User: The target is a bacterial DUF86 domain-containing protein: MKHNKVYLSNILDAIDRILDYTEGISQKEFKENNMIQDAVVRNFEIIGEATKNISSDLRDENKHIPWKNMAGMRDKLIHNYMGVDLDAVWNTIHDILPSLRKDISDLLNKN

The starting antibody Fv is: VH: EVTLKESGPALVKPTQTLTLTCTFSGFSLSTSAMSVGWIRQPPGKALEWLANIGRIRPNKYNPSLKNRLTISKDTSKNQVVLTMTNMDPVDTATYYCARVYAERSDVWGQGTMVTVSS VL: DIQMTQSPSSLSASVGDRVTITCLASEDVEKFLAWYQQKPGKAPKLLIYAADKLESGVPSRFSGSGSGTDYTLTISSLQPEDFATYYCQQHSRRSVTFGGGTKVEIK

In silico complex, binder last:
């Protein structure tokens, strides 16, 4: 309960690192750069782990936030047999993360 | 509450160097993926991007102006400084600073008018 | 460097009309494309980011579409407060470029 702010802050920081590493990078450039890919994947793992530690009360009060998808983010983006699903990772960065960051930031500021 | 405010001279003589300061609050250039950009607009004309500065990314400059522009930051003061050398009357414009986030300028300052004339 | 060609440069339309503004990039900008509204004497205001994402607090009559080099801003039912100049903007790792602007006048 009292540690929710720490985990929300960790999620926000991880989102910001992903956005910082991938600023203006094309999909082709992303798929050709293993170092950026590894850094991005690591921060998605941080998001997933931090989300698992958010209290159920806070999650139930904020159902517009996709908590289950965030917690399972590593498993959805990383296929052990085929490695990283680079198209799914790229799409998540650009289609999901900016709005997710706003939701997490708003929640952190309310509490 | 993210805010940005431009400050600097309203009048500059040709050949002089313009120095503009952006003072911002509500975000940090030391701990976030947010950047500050400078954009100008000559009276009645289109927006023109000048430069961006962020936490760890290289500074970016408009290629047509890069030899005249320097952008720097003082993260302890929440300030970004733009320097533009060899000012000319065609550089008369309103100068804006803005927060850059996820490939867009989502919060803008009010702008400051800079007139370049003898 | 990436050139952004915006058309038309101006238009006049009636309240309730559907308005379409186009932006053509000289190379693929991969949906790193934003749209801004600017009213006289004011700073620009972000409307659309990532080509088709609506910024918080922006009316739903505004929408964006496109991919590759061709992008469109649509106002589905023009309101009197939509009198403004509209700009597209690309953001690449190398540079940021604005279109030339489209002035929308309400009849």
């Amino acid at each position: 309960m009292k540690h929710n702010k720490v985990y929300l802050s960790n999620i926000l920081d991880a989102i910001d690192r992903i956005l910082d590493y991938t600023e203006g990078i094309s999909q082709k450039e992303f798929k050709e750069n293993n170092m950026i890919q590894d850094a991005v994947v690591r921060n998605f793992e941080i998001i997933g782990e931090a989300t698992k530690n958010i209290s159920s009360d806070l999650r139930d009060e904020n159902k517009h936030i996709p908590w289950k998808n965030m917690a399972g983010m590593r498993d959805k983006l990383i296929h052990n047999y085929m490695g990283v699903d680079l198209d799914a990772v790229w799409n998540t960065i650009h289609d999901i993360l900016p709005s997710l960051r706003k939701d997490i930031s708003d929640l952190l500021n309310k509490n | 509450e993210v805010t940005l405010k431009e400050s600097g001279p309203a009048l500059v003589k040709p050949t002089q160097t313009l120095t503009l300061t952006c003072t911002f609050s509500g975000f940090s250039l030391s701990t976030s993926a947010m950047s500050v950009g400078w954009i100008r607009q000559p009276p009645g004309k289109a927006l023109e991007w000048l430069a961006n500065i962020g936490r760890i990314r290289p500074n970016k400059y408009n290629p047509s102006l890069k030899n005249r522009l320097t952008i720097s930051k003082d993260t302890s003061k929440n300030q970004v400084v733009l320097t533009m050398t060899n000012m000319d009357p065609v550089d008369t414009a309103t100068y804006y600073c803005a927060r850059v986030y996820a490939e867009r300028s989502d919060v803008w300052g009010q702008g400051t008018m800079v007139t370049v004339s003898s | 460097d990436i050139q952004m060609t915006q058309s038309p440069s101006s238009l006049s339309a009636s309240v309730g009309d559907r308005v379409t503004i186009t932006c053509l990039a000289s190379e693929d900008v991969e949906k790193f494309l934003a749209w801004y509204q600017q009213k006289p004497g004011k700073a620009p205001k972000l409307l659309i980011y990532a080509a088709d994402k609506l910024e918080s607090g922006v009316p739903s009559r505004f929408s964006g579409s496109g991919s590759g080099t061709d992008y469109t801003l649509t106002i589905s039912s023009l309101q009197p407060e939509d009198f403004a100049t509209y700009y597209c903007q690309q953001h690449s790792r190398r540079s940021v470029t604005f279109g030339g602007g489209t002035k929308v006048e309400i009849k």

Expert: All structures and binding effects here are predictions, not measurements, and may be mistaken.

User: Numbering each chain sequentially, what does heavy-chain S32A do?

Expert: S32, in CDR-H1, grazes target D16. The mutation is predicted to be damaging. No reliable pose emerges, but losing the hydroxyl may matter beside this polar surface.

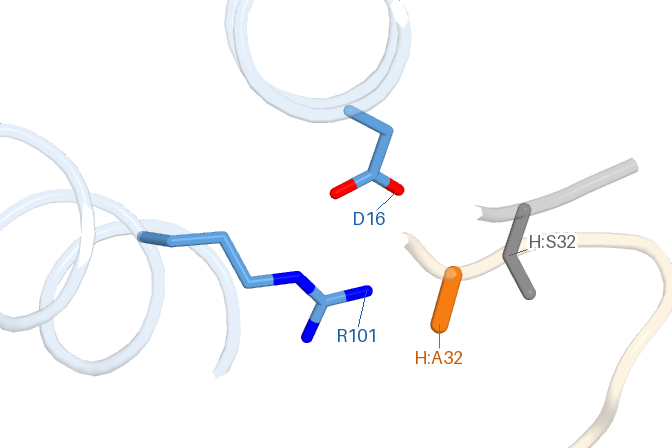
Heavy-chain S32A, with the old side chain gray, the new one orange, and target D16 and R101 blue. The close-ups each come from a single predicted structure, whose polar contacts are dashed; the text goes by what most predictions agree on, which may be fewer bonds.

User: What about heavy-chain M34F?

Expert: M34, also in CDR-H1, rests against target R101. Phenylalanine is predicted to be tolerated, with no real change, so the baseline stays. It meets the same arginine, suggesting that either hydrophobic side chain serves.

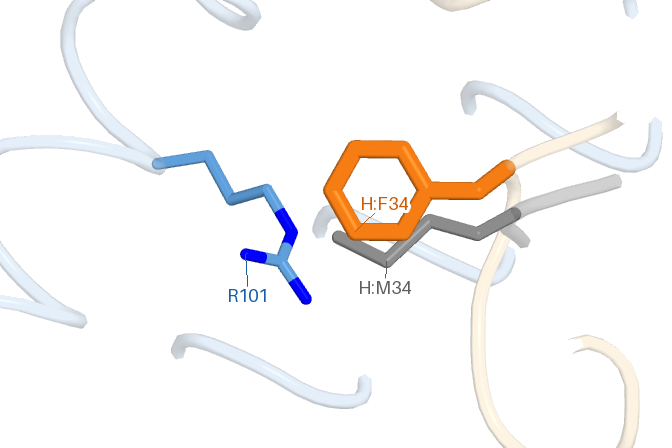
Heavy-chain M34F beside target R101.

User: And heavy-chain R57K?

Expert: In CDR-H2, R57 forms a salt bridge with target D20 and touches target E23. Lysine is predicted to be damaging. Its placement is uncertain, but charge alone apparently cannot replace arginine's reach and shape.

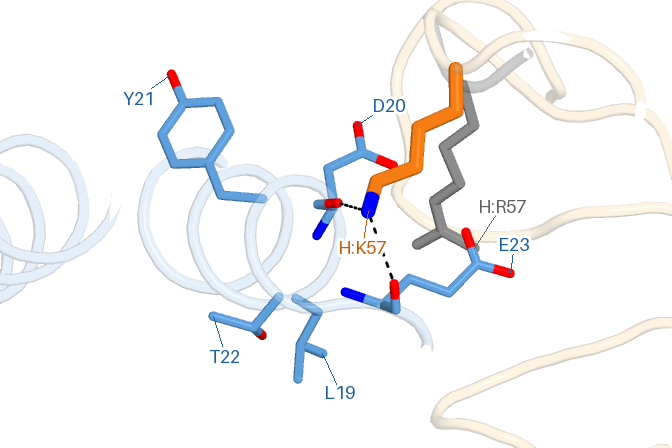
Heavy-chain R57K with target residues L19 through E23.

User: How does light-chain F32Y fare?

Expert: This CDR-L1 ring lies against target H94. The prediction is that tyrosine is damaging. The candidate lacks a dependable pose; perhaps the added hydroxyl is hard to accommodate.

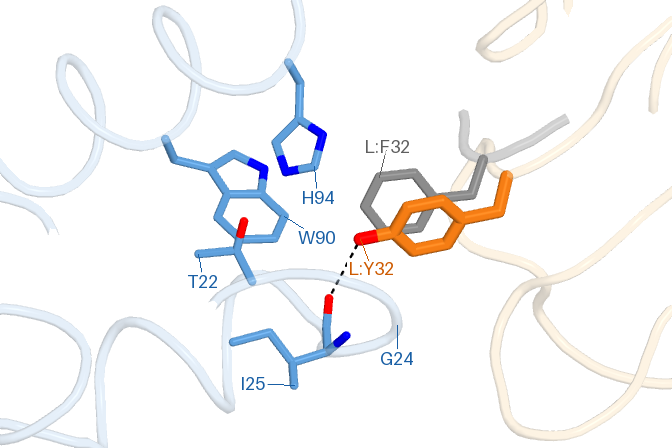
Light-chain F32Y with target residues including W90 and H94.

User: What happens with heavy-chain G54N?

Expert: G54, in CDR-H2, has no consistent target contact. The mutation is predicted to be advantageous and joins the baseline. Asparagine makes no steady contact either, but hydrogen bonds appear between the heavy-chain A33 backbone and target D16, and between heavy-chain Y101 and the target P98 backbone. Replacing flexible glycine may help indirectly by settling the loops.

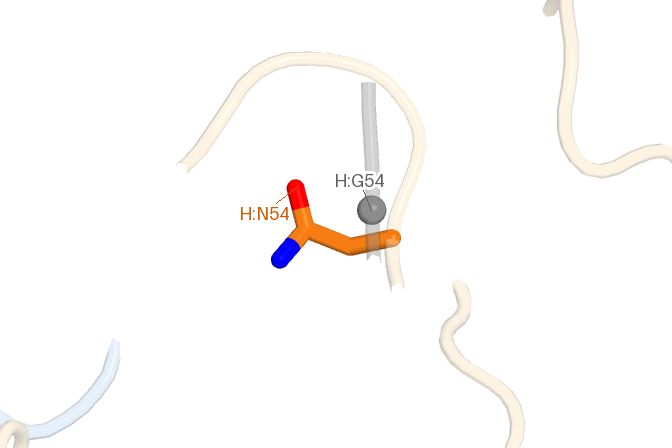
Heavy-chain G54N, with no target residue near enough to draw.

User: And heavy-chain I56F?

Expert: I56, in CDR-H2, sits against target D20. Phenylalanine is predicted to be severely damaging. No trustworthy pose results, though the larger, flat ring may fit poorly in isoleucine's place.

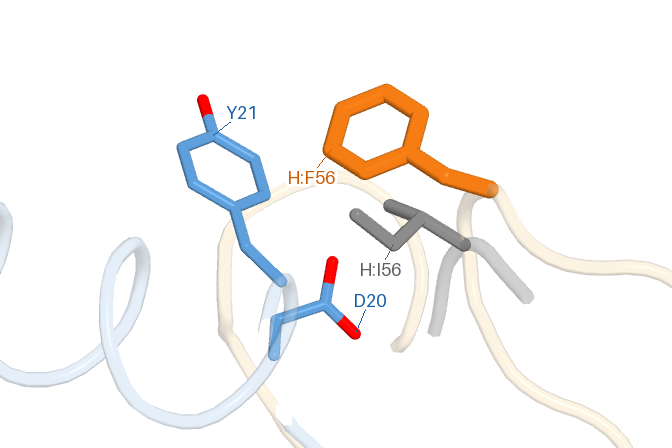
Heavy-chain I56F near target D20 and Y21.

User: What does light-chain H91Q do?

Expert: H91, in CDR-L3, touches and hydrogen-bonds to target E23. A damaging effect is predicted, with the new contacts unresolved. Glutamine can also form hydrogen bonds, so the ring's geometry may be what counts.

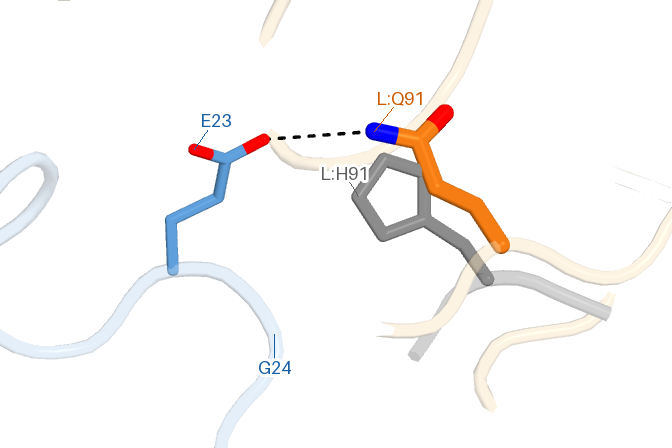
Light-chain H91Q with target E23 and G24.

User: How about heavy-chain K60S?

Expert: K60, in CDR-H2, makes a salt bridge with target E23. Serine is predicted to be highly damaging. The complex cannot be modelled reliably, but a short, neutral side chain would forfeit that charge pairing, which probably explains the loss.

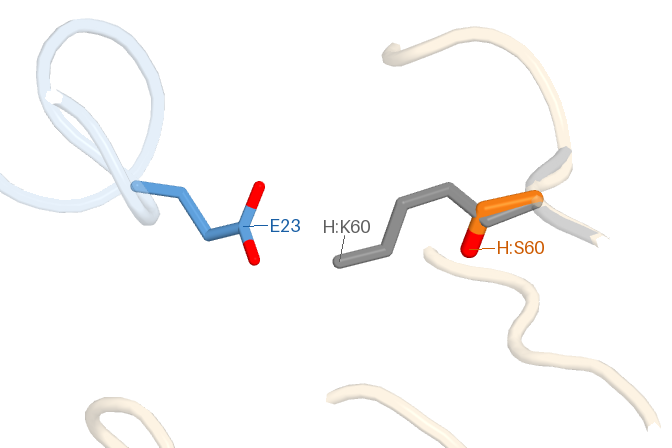
Heavy-chain K60S overlaid on the baseline pose, beside target E23.

User: And heavy-chain A33Y?

Expert: A33, in CDR-H1, nestles against target D16 and L19, its backbone hydrogen-bonding to the former. This candidate is predicted to be very damaging and has no convincing pose. Tyrosine is probably too bulky for so close an approach to the target helix.

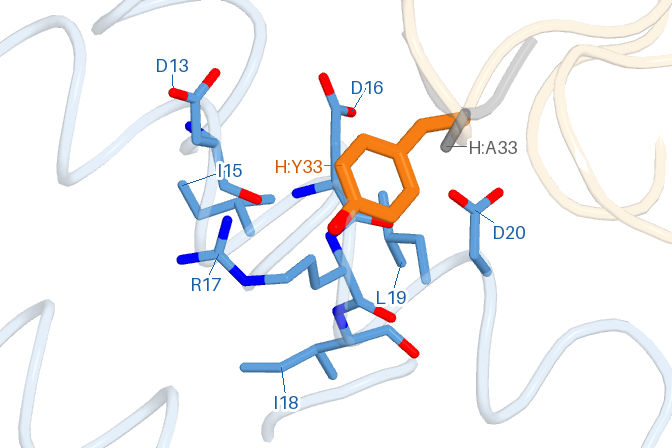
Heavy-chain A33Y overlaid on the baseline pose, with target residues including D16, L19 and D20.

User: What comes of heavy-chain S32D?

Expert: The baseline's serine only brushes target D16 and R101. Aspartate is predicted to be advantageous and is carried forward with heavy-chain G54N. It forms a salt bridge with target R101, which seems to outweigh both the nearby like charge of target D16 and the loss of the heavy-chain A33 backbone hydrogen bond. Alanine here offers no such pairing.

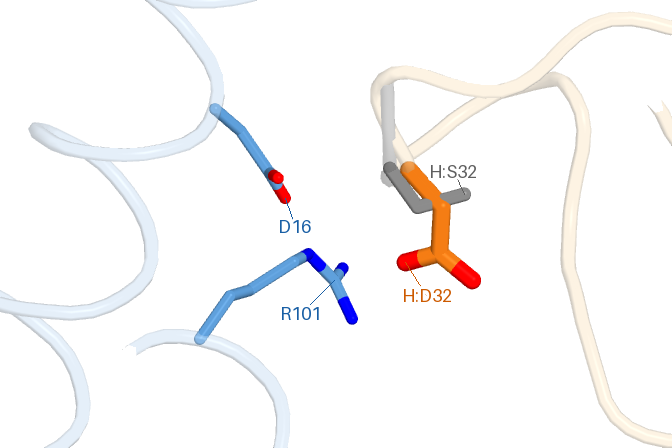
Heavy-chain S32D with target D16 and R101.

User: And heavy-chain M34E?

Expert: M34 now has only glancing contact with target R101. Glutamate is predicted to be strongly damaging, despite that nearby positive charge, and its position is unclear. Since phenylalanine is tolerated, this site may need a hydrophobic residue to support the loop.

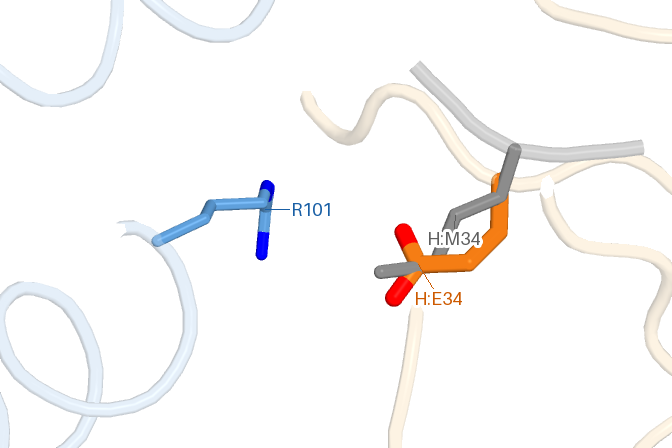
Heavy-chain M34E overlaid on the baseline pose, near target R101.

User: What about light-chain R93D?

Expert: R93, in CDR-L3, hydrogen-bonds to the target backbone at Y21 and E23. It also lies against target G24 and I25, with a backbone-to-backbone hydrogen bond to that glycine. The mutation is predicted to be severely damaging, leaving no dependable pose. Aspartate's side chain cannot donate hydrogen bonds and may be repelled by this acidic region.

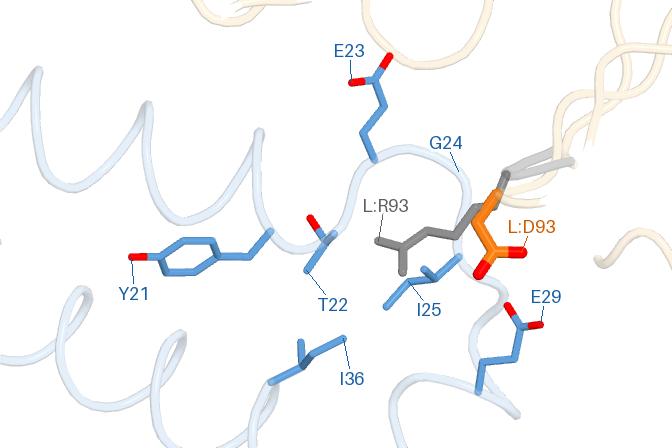
Light-chain R93D with target residues including Y21 through I25.

User: How does heavy-chain R57P fare?

Expert: In this baseline, R57 merely skims target D20, Y21 and E23. Proline is predicted to be highly damaging, and the pose is uncertain. Those faint contacts do not explain so large an effect. Proline may distort the loop, while the lysine result suggests that arginine itself also matters.

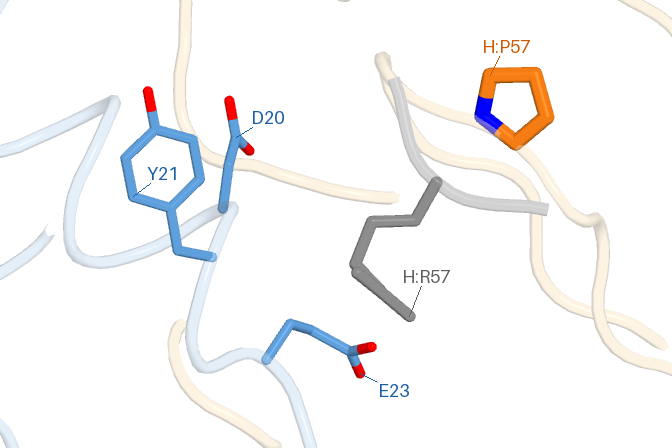
Heavy-chain R57P overlaid on the baseline pose, with target D20, Y21 and E23.

User: And heavy-chain A33N?

Expert: A33 currently rests against target D16. A very damaging effect is predicted, without a reliable structure. Together with the tyrosine result, this suggests little room for anything larger than alanine.

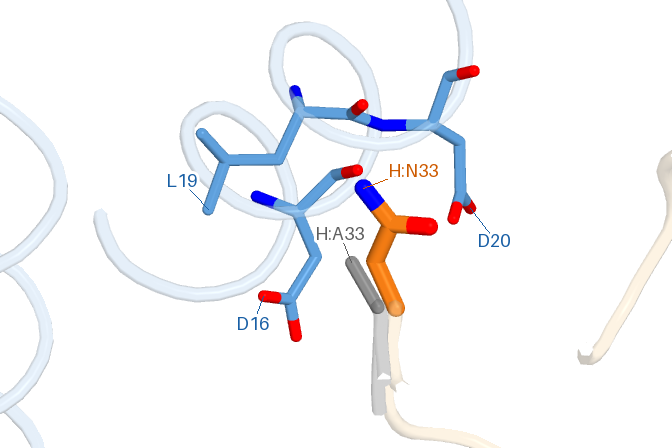
Heavy-chain A33N overlaid on the baseline pose, with target D16, L19 and D20.

User: What does heavy-chain E103R do?

Expert: E103, in CDR-H3, hydrogen-bonds to the target G24 backbone. The charge reversal is predicted to be advantageous, and this candidate becomes the baseline. Arginine bonds instead to the target backbone at T22 and I25, probably because its long side chain can donate hydrogen bonds to carbonyls there.

Elsewhere, heavy-chain A33 regains contact with target L19, and heavy-chain R57 touches target E23 and bonds to its backbone. Heavy-chain Y101 loses contact with target L19, light-chain K53 loses its salt bridge to target D95, and light-chain H91 loses its hydrogen bond to target E23.

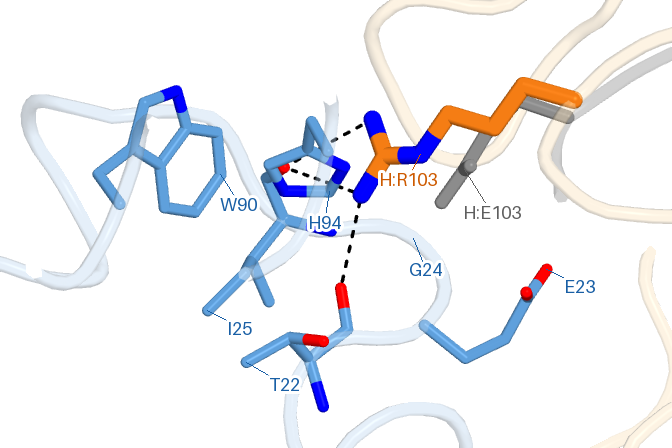
Heavy-chain E103R with target T22 through I25, W90 and H94.

User: Which design is best overall?

Expert: The one combining heavy-chain S32D, G54N and E103R: VH: EVTLKESGPALVKPTQTLTLTCTFSGFSLSTDAMSVGWIRQPPGKALEWLANINRIRPNKYNPSLKNRLTISKDTSKNQVVLTMTNMDPVDTATYYCARVYARRSDVWGQGTMVTVSS VL: DIQMTQSPSSLSASVGDRVTITCLASEDVEKFLAWYQQKPGKAPKLLIYAADKLESGVPSRFSGSGSGTDYTLTISSLQPEDFATYYCQQHSRRSVTFGGGTKVEIK

It is predicted to be far better than the start, with moderate confidence in its modelled interface.

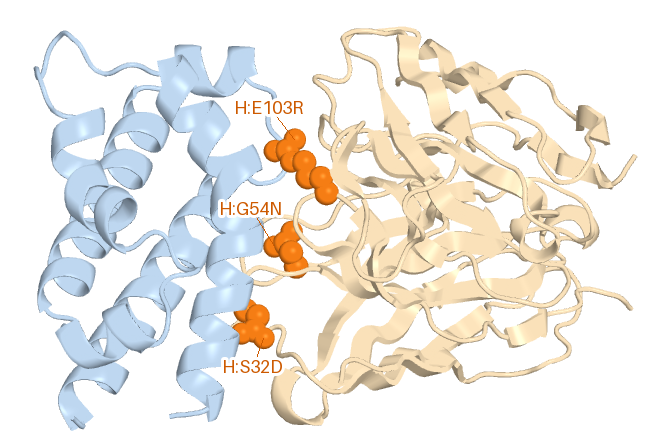
The final complex, with the target pale blue, the binder pale orange and the mutated side chains as orange spheres.

User: What does this target want from a binder?

Expert: The predictions favor complementary charges: heavy-chain R55 and K60 facing target D20 and E23, and heavy-chain D32 facing target R101. They also favor arginines at heavy-chain 57 and 103 to bond with the target backbone around its E23 loop.

Around these, heavy-chain Y101 lies against target P98 and R101, heavy-chain A102 against target P98, and light-chain F32 against target W90 and H94. Light-chain E30 engages target S26 and Q27, while light-chain R94 touches target G24.

On the heavy chain, the predictions favor keeping position 33 small, 34 hydrophobic and 56 as isoleucine, with asparagine over glycine at 54. They disfavor lysine or proline at heavy-chain 57, serine at heavy-chain 60 and tyrosine at light-chain 32. They also prefer light-chain H91 to glutamine and light-chain R93 to aspartate, although neither is among the final model's steady contacts.